Client: I have an antibody Fv designed against a CULT domain-containing protein from Gammaproteobacteria.

Target sequence: MATEDTILPGWLDQCLQQEERRPEDYILCSLCLSPITHKQARLSVQGAHEHRVVNPHNITFQLACFEVAPGCTISGPPTPAFSWFRTFYWQYATCSECHEHMGWYYENHDQDSFFGLIISRLAISG

Starting design: VH: QVQLQQSGPRLVRPSQTLSLTCAISGDSITSKGYRWSWIRQSPSRGLEWLGRTSPYPRRLNDYAVSVKSRITVNPDTSRNQFTLQLNSVTPEDTALYYCARIKLTPGGNYFDYWGQGTLVTVSS VL: QSALTQPASVSGSPGQSITISCTGTSSDVGYSDFVSWYQQHPDKAPKVLLYDVSKRASGVSSRFSGSKSGNTASLTISGLQAEDQADYHCSSGIPGYPTVFGGGTKLTVL

Predicted structure:
Amino acid sequence: MATEDTILPGWLDQCLQQEERRPEDYILCSLCLSPITHKQARLSVQGAHEHRVVNPHNITFQLACFEVAPGCTISGPPTPAFSWFRTFYWQYATCSECHEHMGWYYENHDQDSFFGLIISRLAISG
Amino acid sequence: QVQLQQSGPRLVRPSQTLSLTCAISGDSITSKGYRWSWIRQSPSRGLEWLGRTSPYPRRLNDYAVSVKSRITVNPDTSRNQFTLQLNSVTPEDTALYYCARIKLTPGGNYFDYWGQGTLVTVSS
Amino acid sequence: QSALTQPASVSGSPGQSITISCTGTSSDVGYSDFVSWYQQHPDKAPKVLLYDVSKRASGVSSRFSGSKSGNTASLTISGLQAEDQADYHCSSGIPGYPTVFGGGTKLTVL
């Protein structure tokens, strides 16, 4: 009976290359349908998987947290400015295929990291 | 060569709906990395972004706060065009209206192709 | 009123360099590097010059350069030419957010 593997940082590339995930496990960009992440990467951060947050321009986002998002490109310098997650610096995360803004990549000095992805920009593979 | 061709009425009465169409040639409305928007220009307010739309399967529409209660931007993938509808217009909506393509990059967004502009007057 | 402040006009002579400023706040220009610049000749649609503060759009002359310091982005035109006489607009567009424009700057080439 197959079980979900634990992914270490050095093992991430190997896991993706081996294609240990079924097609239905992928979570896609809702705009271009490229794979962004997968259901097994779901993560609870600071007590919740989903977060409602508001940016400095009063725009509300519904985020879902993931430990990895191989379909995203991370851009911009890390910054703590206006961070919704205490102790975390953030960078923009965009779809690697269509470049739509998918959310943010977060990391802190304790080697914790995750992606906060905008739920409305994700689609579940059938 | 990408071209955005605008059409629609140039005179609209107060309280009516302003409707404009932007036809796309040389590209597909579903092209990855692009989004589709309306911008207007007036002497008093300069350039003012109104909103954008995305093609299927899920529509992601973003509208400027100043008009979001009155605006709809709709893609039409079968005709390779998109539309602006602005309800309940007043003379303050008199402006030169542009459609434009947004190019998405990891480094930012910008408007790389613009329609020819349509001067819309809202008057009795 | 626009969210970004530009001078209403600037002028220069052929061959000179000029700079047009675009001042926002810590929530827009100071928040990120998503600043773009557009050139607009009379009776024409705007045309993109720069994006991401300093990157030139395809086909744009190296005479156009951009920079940012704090809450102010700047467009510099070197070797000023008669055809540079136009309106110039800045904008700040965080990905996935509404775009805001500056009020525009009329450049006169003397």

How does it sit on the target?

Consultant: All the structures and binding effects here are computed, not measured. Numbering is sequential along each chain, and VH or VL marks the binder's residues.

VH Arg35 and Arg52 form salt bridges with target Glu100. In CDR-H2, VH Pro57, Arg58 and Leu60 lie against target Leu33, Ser30 and Leu31, respectively, while CDR-H3 covers target His99. VL Tyr31 and Phe34 meet an aromatic patch of target Phe82, Trp90 and Tyr92, and CDR-L3 reaches target Asn55, Ile59 and His101. This design is the baseline until a variant improves on it.

Client: Could VH arginine 58 to asparagine, leucine 60 to proline and threonine 105 to serine weaken the interaction?

Consultant: Yes, they likely weaken it. In the baseline, VH Arg58 rests on target Ser30, VH Leu60 on target Leu31 and Arg121, and VH Thr105 grazes target His99. The variant has no reliable pose, so lost packing or a loop strained by proline is only a guess.

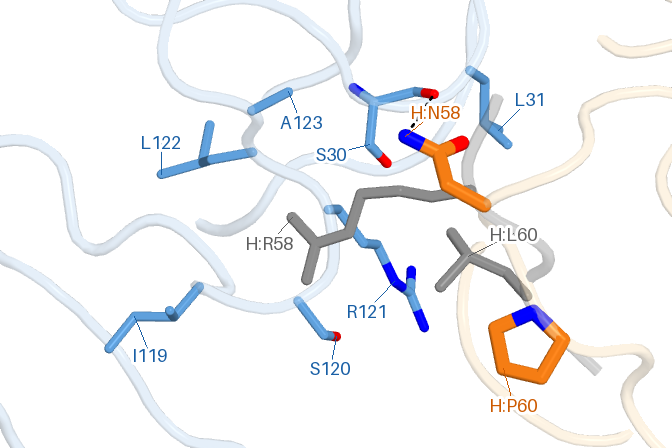
VH arginine 58 to asparagine and leucine 60 to proline near target Ser30, Leu31 and Arg121, with old side chains gray, new ones orange and target residues blue. Throughout, dashed lines are the polar contacts of just the one model drawn; only those that persist from model to model count as bonds in the text.

Client: Is VH lysine 32 to leucine and proline 106 to glutamine, with VL tyrosine 97 to leucine, neutral for binding?

Consultant: No, it's predicted to be detrimental. VH Lys32 is peripheral, but VH Pro106 lies on target His99, and VL Tyr97 hydrogen-bonds to target Asn55. Leucine's side chain cannot make that bond, which may contribute, though the new contacts are uncertain.

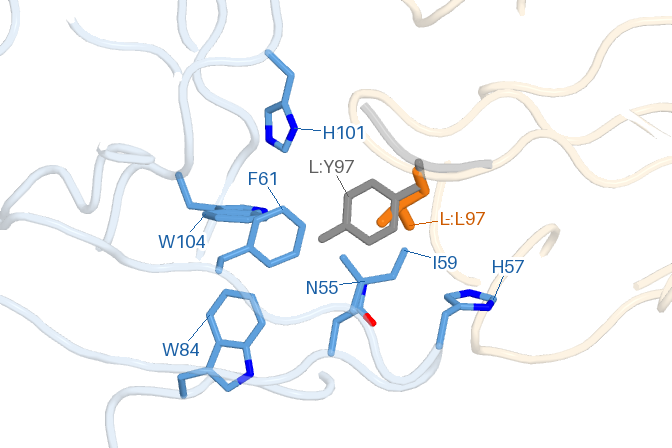
VL tyrosine 97 to leucine near target Asn55, His57 and Ile59.

Client: Tell me what VL glycine 96 to tyrosine does to affinity.

Consultant: It lowers the predicted affinity. VL Gly96 only brushes target His101, and the tyrosine variant cannot be placed with confidence. Perhaps the loop, as it sits here, lacks room for a ring or needs glycine's flexibility.

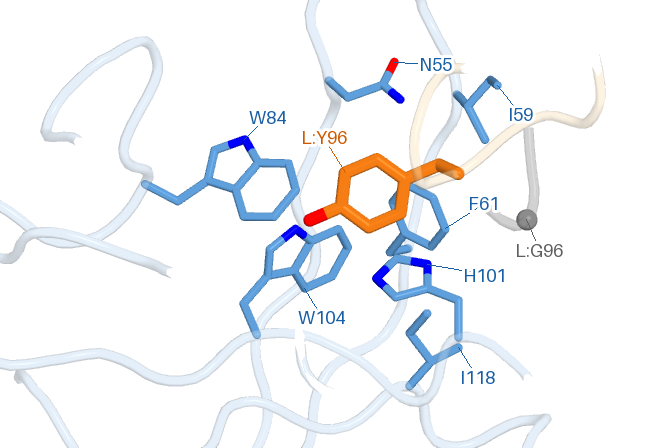
VL glycine 96 to tyrosine, overlaid on the baseline pose near target Phe61, His101 and Trp104.

Client: Could VH proline 57 to alanine, with VL serine 26 to isoleucine and phenylalanine 34 to glutamate, weaken binding?

Consultant: Yes, weaker binding is expected. VH Pro57 normally meets target Leu33, VL Phe34 meets target Tyr92, and VL Ser26 skims target Phe82. No dependable pose emerges, but trimming a nonpolar contact and putting a charge beside an aromatic ring could both be costly.

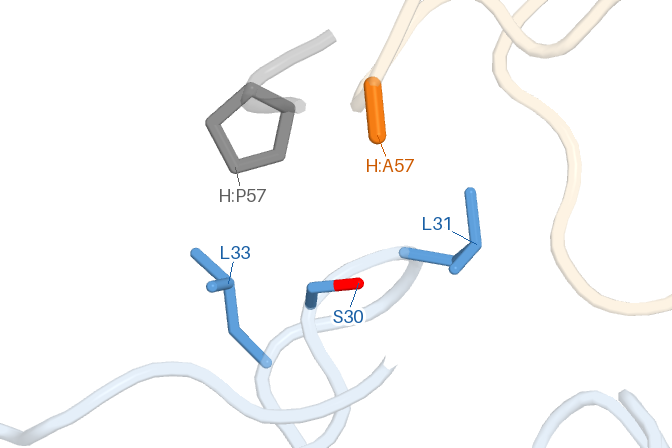
VH proline 57 to alanine, overlaid on the baseline pose near target Ser30, Leu31 and Leu33.

Client: Is VH lysine 32 to isoleucine, with VL proline 95 to histidine and tyrosine 97 to tryptophan, a neutral change?

Consultant: No, it's modelled as detrimental. VL Pro95 sits against target His101, and VL Tyr97 against target Asn55, His57 and Ile59. Larger rings may fit poorly there, but the variant's placement is unclear, and the VH mutation could also matter.

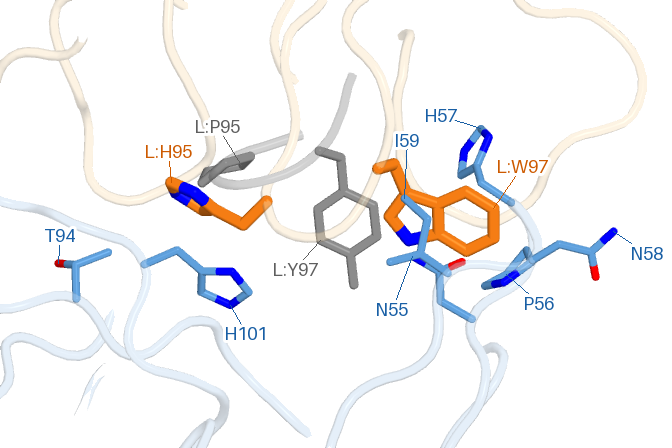
VL proline 95 to histidine and tyrosine 97 to tryptophan, overlaid on the baseline pose near target Asn55, His57 and His101.

Client: What do VH leucine 60 to serine and threonine 105 to lysine, with VL proline 95 to aspartate, do to affinity?

Consultant: They're predicted to lower it. Polar side chains replace the nonpolar ones resting on target Leu31 and His101, and a charge arrives near target His99. Without a trustworthy pose, I can't say which matters.

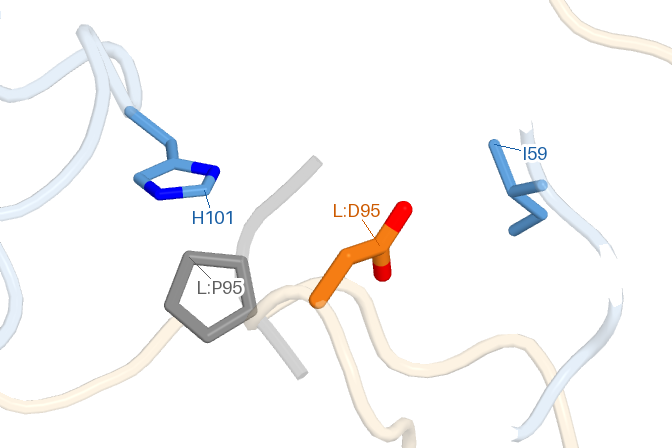
VL proline 95 to aspartate, overlaid on the baseline pose near target Ile59 and His101.

Client: Could VH leucine 104 to alanine and proline 106 to serine, with VL tyrosine 97 to glutamate, weaken the interaction?

Consultant: Yes, that is the prediction. Both original VH residues cover target His99, and the VL Tyr97 ring lies against target His57 and Ile59. The new arrangement is unresolved, but both CDR3 loops plausibly lose packing.

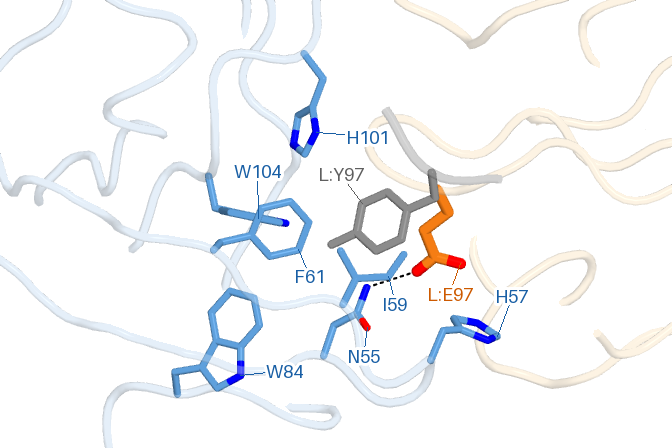
VL tyrosine 97 to glutamate near target Asn55, His57 and Ile59.

Client: Is VH arginine 35 to threonine and proline 57 to phenylalanine, with VL phenylalanine 34 to serine, neutral?

Consultant: No, it's expected to hurt binding, so the starting design remains the baseline. Threonine cannot reproduce the VH Arg35 salt bridge to target Glu100, serine offers target Tyr92 little surface, and phenylalanine might crowd target Leu33. These are inferences, with no firm pose behind them.

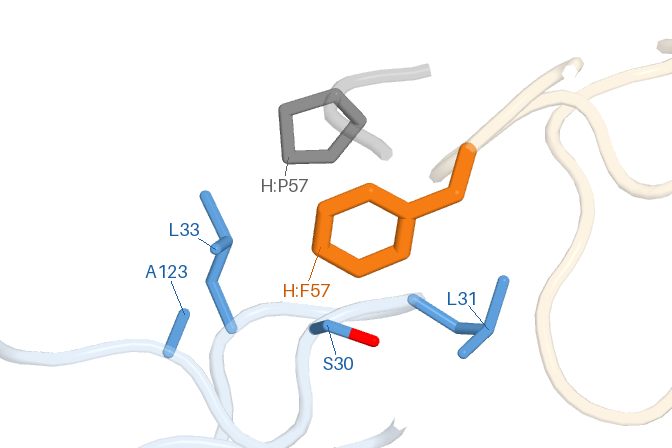
VH proline 57 to phenylalanine, overlaid on the baseline pose near target Ser30, Leu31 and Leu33.

Client: Tell me what VH leucine 104 to asparagine and proline 106 to asparagine, with VL proline 95 to aspartate, do to affinity.

Consultant: They raise the predicted affinity, and all three enter the baseline. Where leucine only packed, VH Asn104 stays against target His99 and hydrogen-bonds to target Glu100 and the Cys98 backbone. VH Asn106 hydrogen-bonds to target Ser75 and Thr94, where proline had a backbone bond to Ser75. VL Asp95 keeps proline's contact with target His101, adds hydrogen bonds to target Asn55 and Tyr92, and settles against target Phe61 and Trp104.

The pose shifts, and VH Arg52 loses its salt bridge. Pairing the target's polar groups probably outweighs that, but no single mutation earns the credit; the same aspartate also appears in an earlier, losing combination.

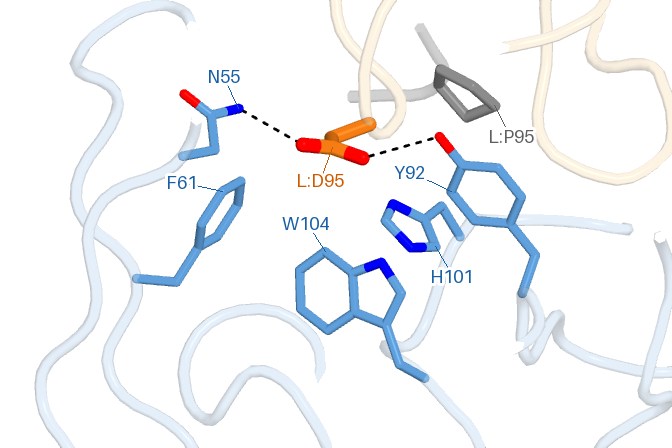
VL proline 95 to aspartate near target Asn55, Tyr92 and His101, with the old binder overlaid on the new pose.

Client: Could VH tyrosine 56 to serine and asparagine 106 to arginine, with VL phenylalanine 34 to histidine, weaken this baseline?

Consultant: Yes, predicted binding falls sharply. VH Tyr56 only grazes target Leu31, but VH Asn106 bonds to target Ser75 and Thr94, and VL Phe34 leans on target Tyr92. A long, charged arginine may not fit where asparagine does, though there is no reliable pose to check.

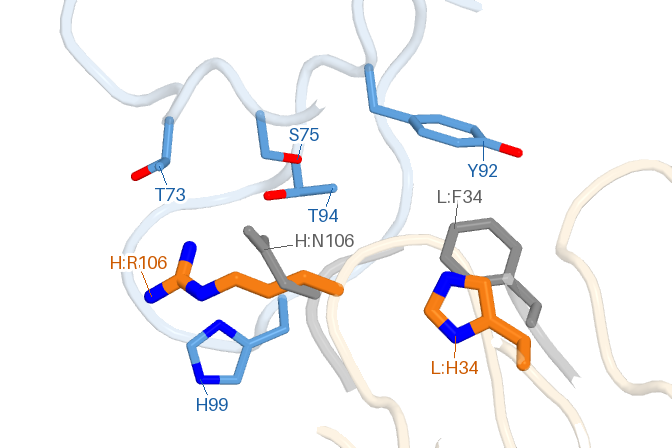
VH asparagine 106 to arginine and VL phenylalanine 34 to histidine near target Ser75, Tyr92 and Thr94.

Client: Is VH threonine 105 to leucine, with VL tyrosine 31 to isoleucine and serine 32 to valine, neutral?

Consultant: No, it's predicted to be highly detrimental. VL Tyr31 spreads across target Pro56, Phe82 and Trp90, VL Ser32 meets target Tyr92, and VH Thr105 is marginal. Branched side chains may substitute poorly on this aromatic patch, but their contacts remain unknown.

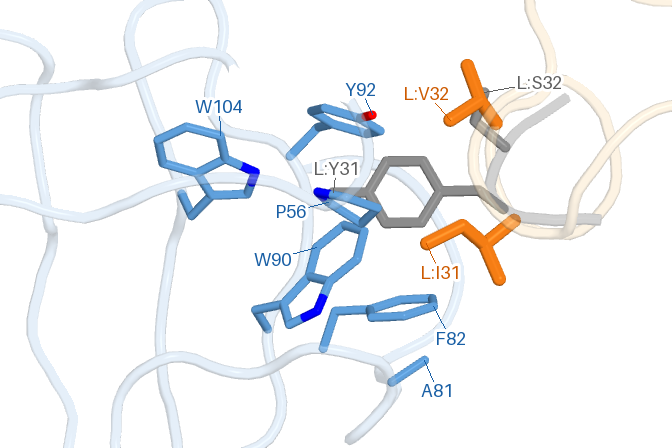
VL tyrosine 31 to isoleucine and serine 32 to valine, overlaid on the baseline pose near target Phe82, Trp90 and Tyr92.

Client: What happens to affinity with VH arginine 58 to asparagine and leucine 60 to serine, plus VL serine 32 to glycine?

Consultant: Computed affinity drops a lot. In this baseline, VH Arg58 hydrogen-bonds to the target Leu122 backbone, while VH Leu60 hardly engages. Asparagine may be too short for that bond, and glycine removes the side chain against target Tyr92. The pose is too uncertain to confirm either cause.

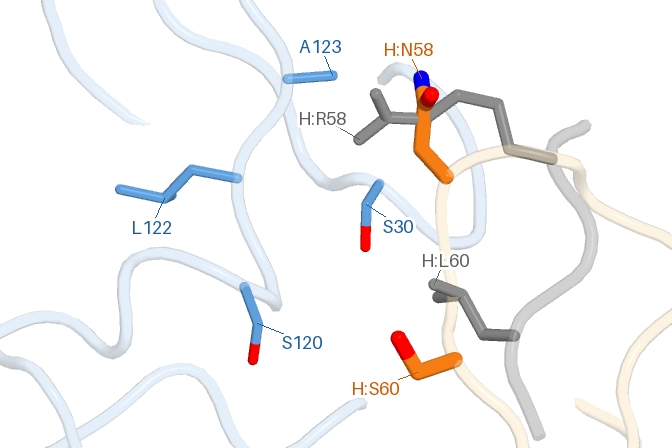
VH arginine 58 to asparagine and leucine 60 to serine, overlaid on the baseline pose near target Ser30, Ser120 and Leu122.

Client: Could VL glycine 96 to tyrosine weaken the interaction on the current baseline?

Consultant: Unlikely; it's predicted to strengthen it greatly, and it joins the baseline. Where glycine brushes target His101, the ring packs against both His101 and target Tyr92. Elsewhere, VH Ser54 and Leu60 close onto target Leu31, and VH Asp62 gains a salt bridge with target Arg121, although VH Asn104 and Asn106 give up some hydrogen bonds.

The same mutation is unfavorable in the starting design, so context matters. Presumably the three retained mutations, with their shifted pose, give the ring a place to sit.

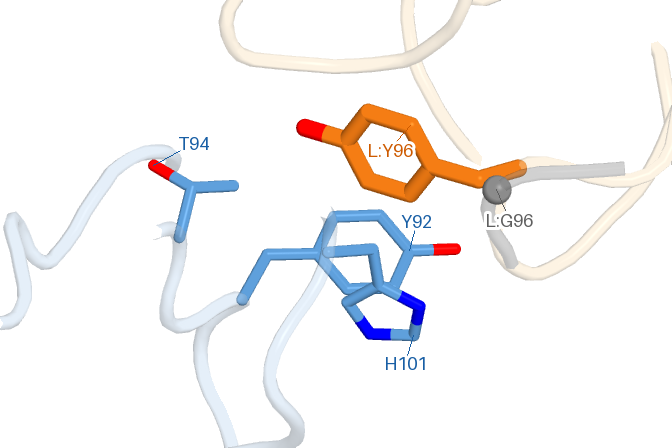
VL glycine 96 to tyrosine near target Tyr92, Thr94 and His101.

Client: Is VH glycine 33 to serine and tyrosine 56 to arginine, with VL serine 32 to tyrosine, neutral?

Consultant: No, it's modelled as strongly detrimental. The original residues only skim target Cys98, Leu31 and Tyr92, respectively, and the variant has no clear placement. The contacts don't explain a loss this large.

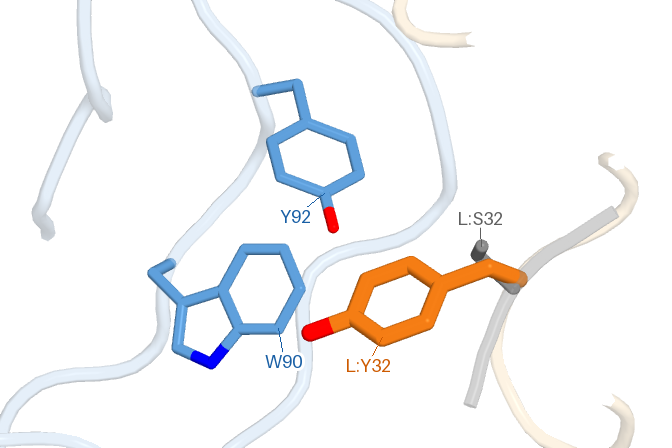
VL serine 32 to tyrosine, overlaid on the baseline pose near target Trp90 and Tyr92.

Client: Tell me what VH proline 57 to threonine does to affinity.

Consultant: It lowers the predicted affinity steeply. Proline nestles against target Ser30, Leu31 and Leu33, whereas threonine finds no lasting contact. VH Ser54 also leaves target Leu31, and the VH Asp62 salt bridge breaks; new contacts elsewhere don't compensate. Proline probably supplies both a nonpolar surface and the loop shape that positions its neighbors.

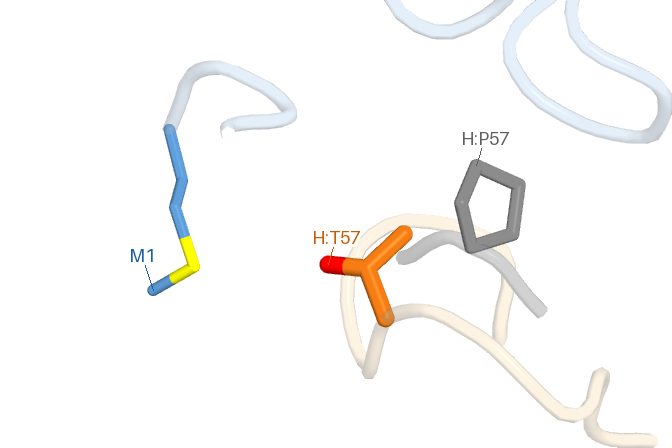
VH proline 57 to threonine, with target Met1 drawn and the old binder overlaid on the new pose.

Client: Could VH arginine 35 to threonine, with VL aspartate 28 to threonine and tyrosine 97 to valine, weaken binding?

Consultant: Yes, it's expected to be far weaker. VH Thr35 touches target Leu31 but forfeits the salt bridge to target Glu100, which VH Arg52 picks up. VL Thr28 engages target His57 more closely than aspartate does. VL Tyr97 lies on target Ile59 and Phe61 and hydrogen-bonds to target Arg121, while valine scarcely reaches that arginine. Losing VL Tyr97, VH Arg35 or both may be responsible.

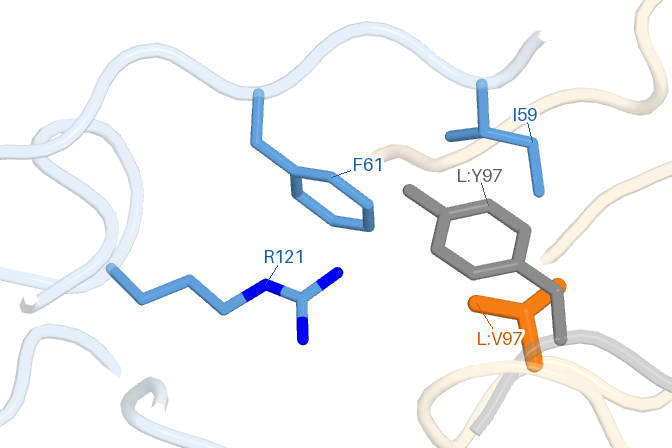
VL tyrosine 97 to valine near target Ile59, Phe61 and Arg121.

Client: Which design comes out best overall?

Consultant: The one carrying VH Asn104 and Asn106 with VL Asp95 and Tyr96. It is predicted to bind far better than the start, with a confidently modelled interface.

Final design: VH: QVQLQQSGPRLVRPSQTLSLTCAISGDSITSKGYRWSWIRQSPSRGLEWLGRTSPYPRRLNDYAVSVKSRITVNPDTSRNQFTLQLNSVTPEDTALYYCARIKNTNGGNYFDYWGQGTLVTVSS VL: QSALTQPASVSGSPGQSITISCTGTSSDVGYSDFVSWYQQHPDKAPKVLLYDVSKRASGVSSRFSGSKSGNTASLTISGLQAEDQADYHCSSGIDYYPTVFGGGTKLTVL

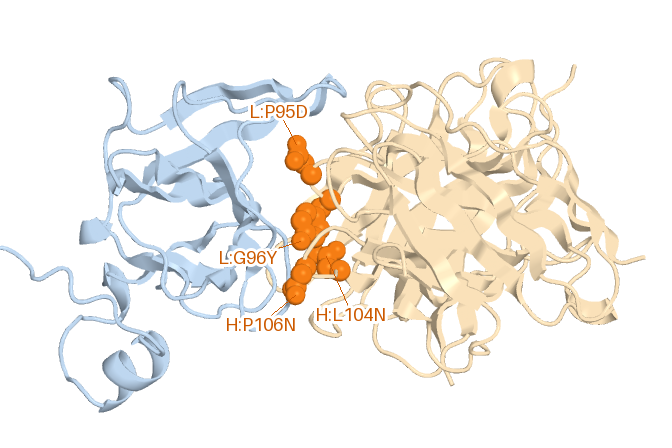
The whole final complex, with the target pale blue, the binder pale orange and side chains that differ from the start as orange spheres.

Client: What does this target want from a binder?

Consultant: The predictions most clearly favor proline at VH 57, against target Ser30, Leu31 and Leu33, and tyrosine at VL 96, against target Tyr92 and His101. That tyrosine helps only in the design already carrying a group of short polar side chains: VH Asn104 at target His99 and Glu100, VH Asn106 at target Ser75, and VL Asp95 at target Asn55 and Tyr92.

Less directly, they favor keeping VL Tyr31 on target Phe82 and Trp90, VL Tyr97 on target Ile59 and Phe61, and nonpolar VH Leu60 on target Leu31. Opposite charges pair VH Arg35 with target Glu100 and VH Asp62 with target Arg121.

They disfavor replacing VH Pro57, swapping VL Tyr31 or Tyr97 for aliphatic side chains, making VL Phe34 polar, or removing the charge at VH 35. Apart from the proline, those cautions rest on combined mutations, so each is tentative.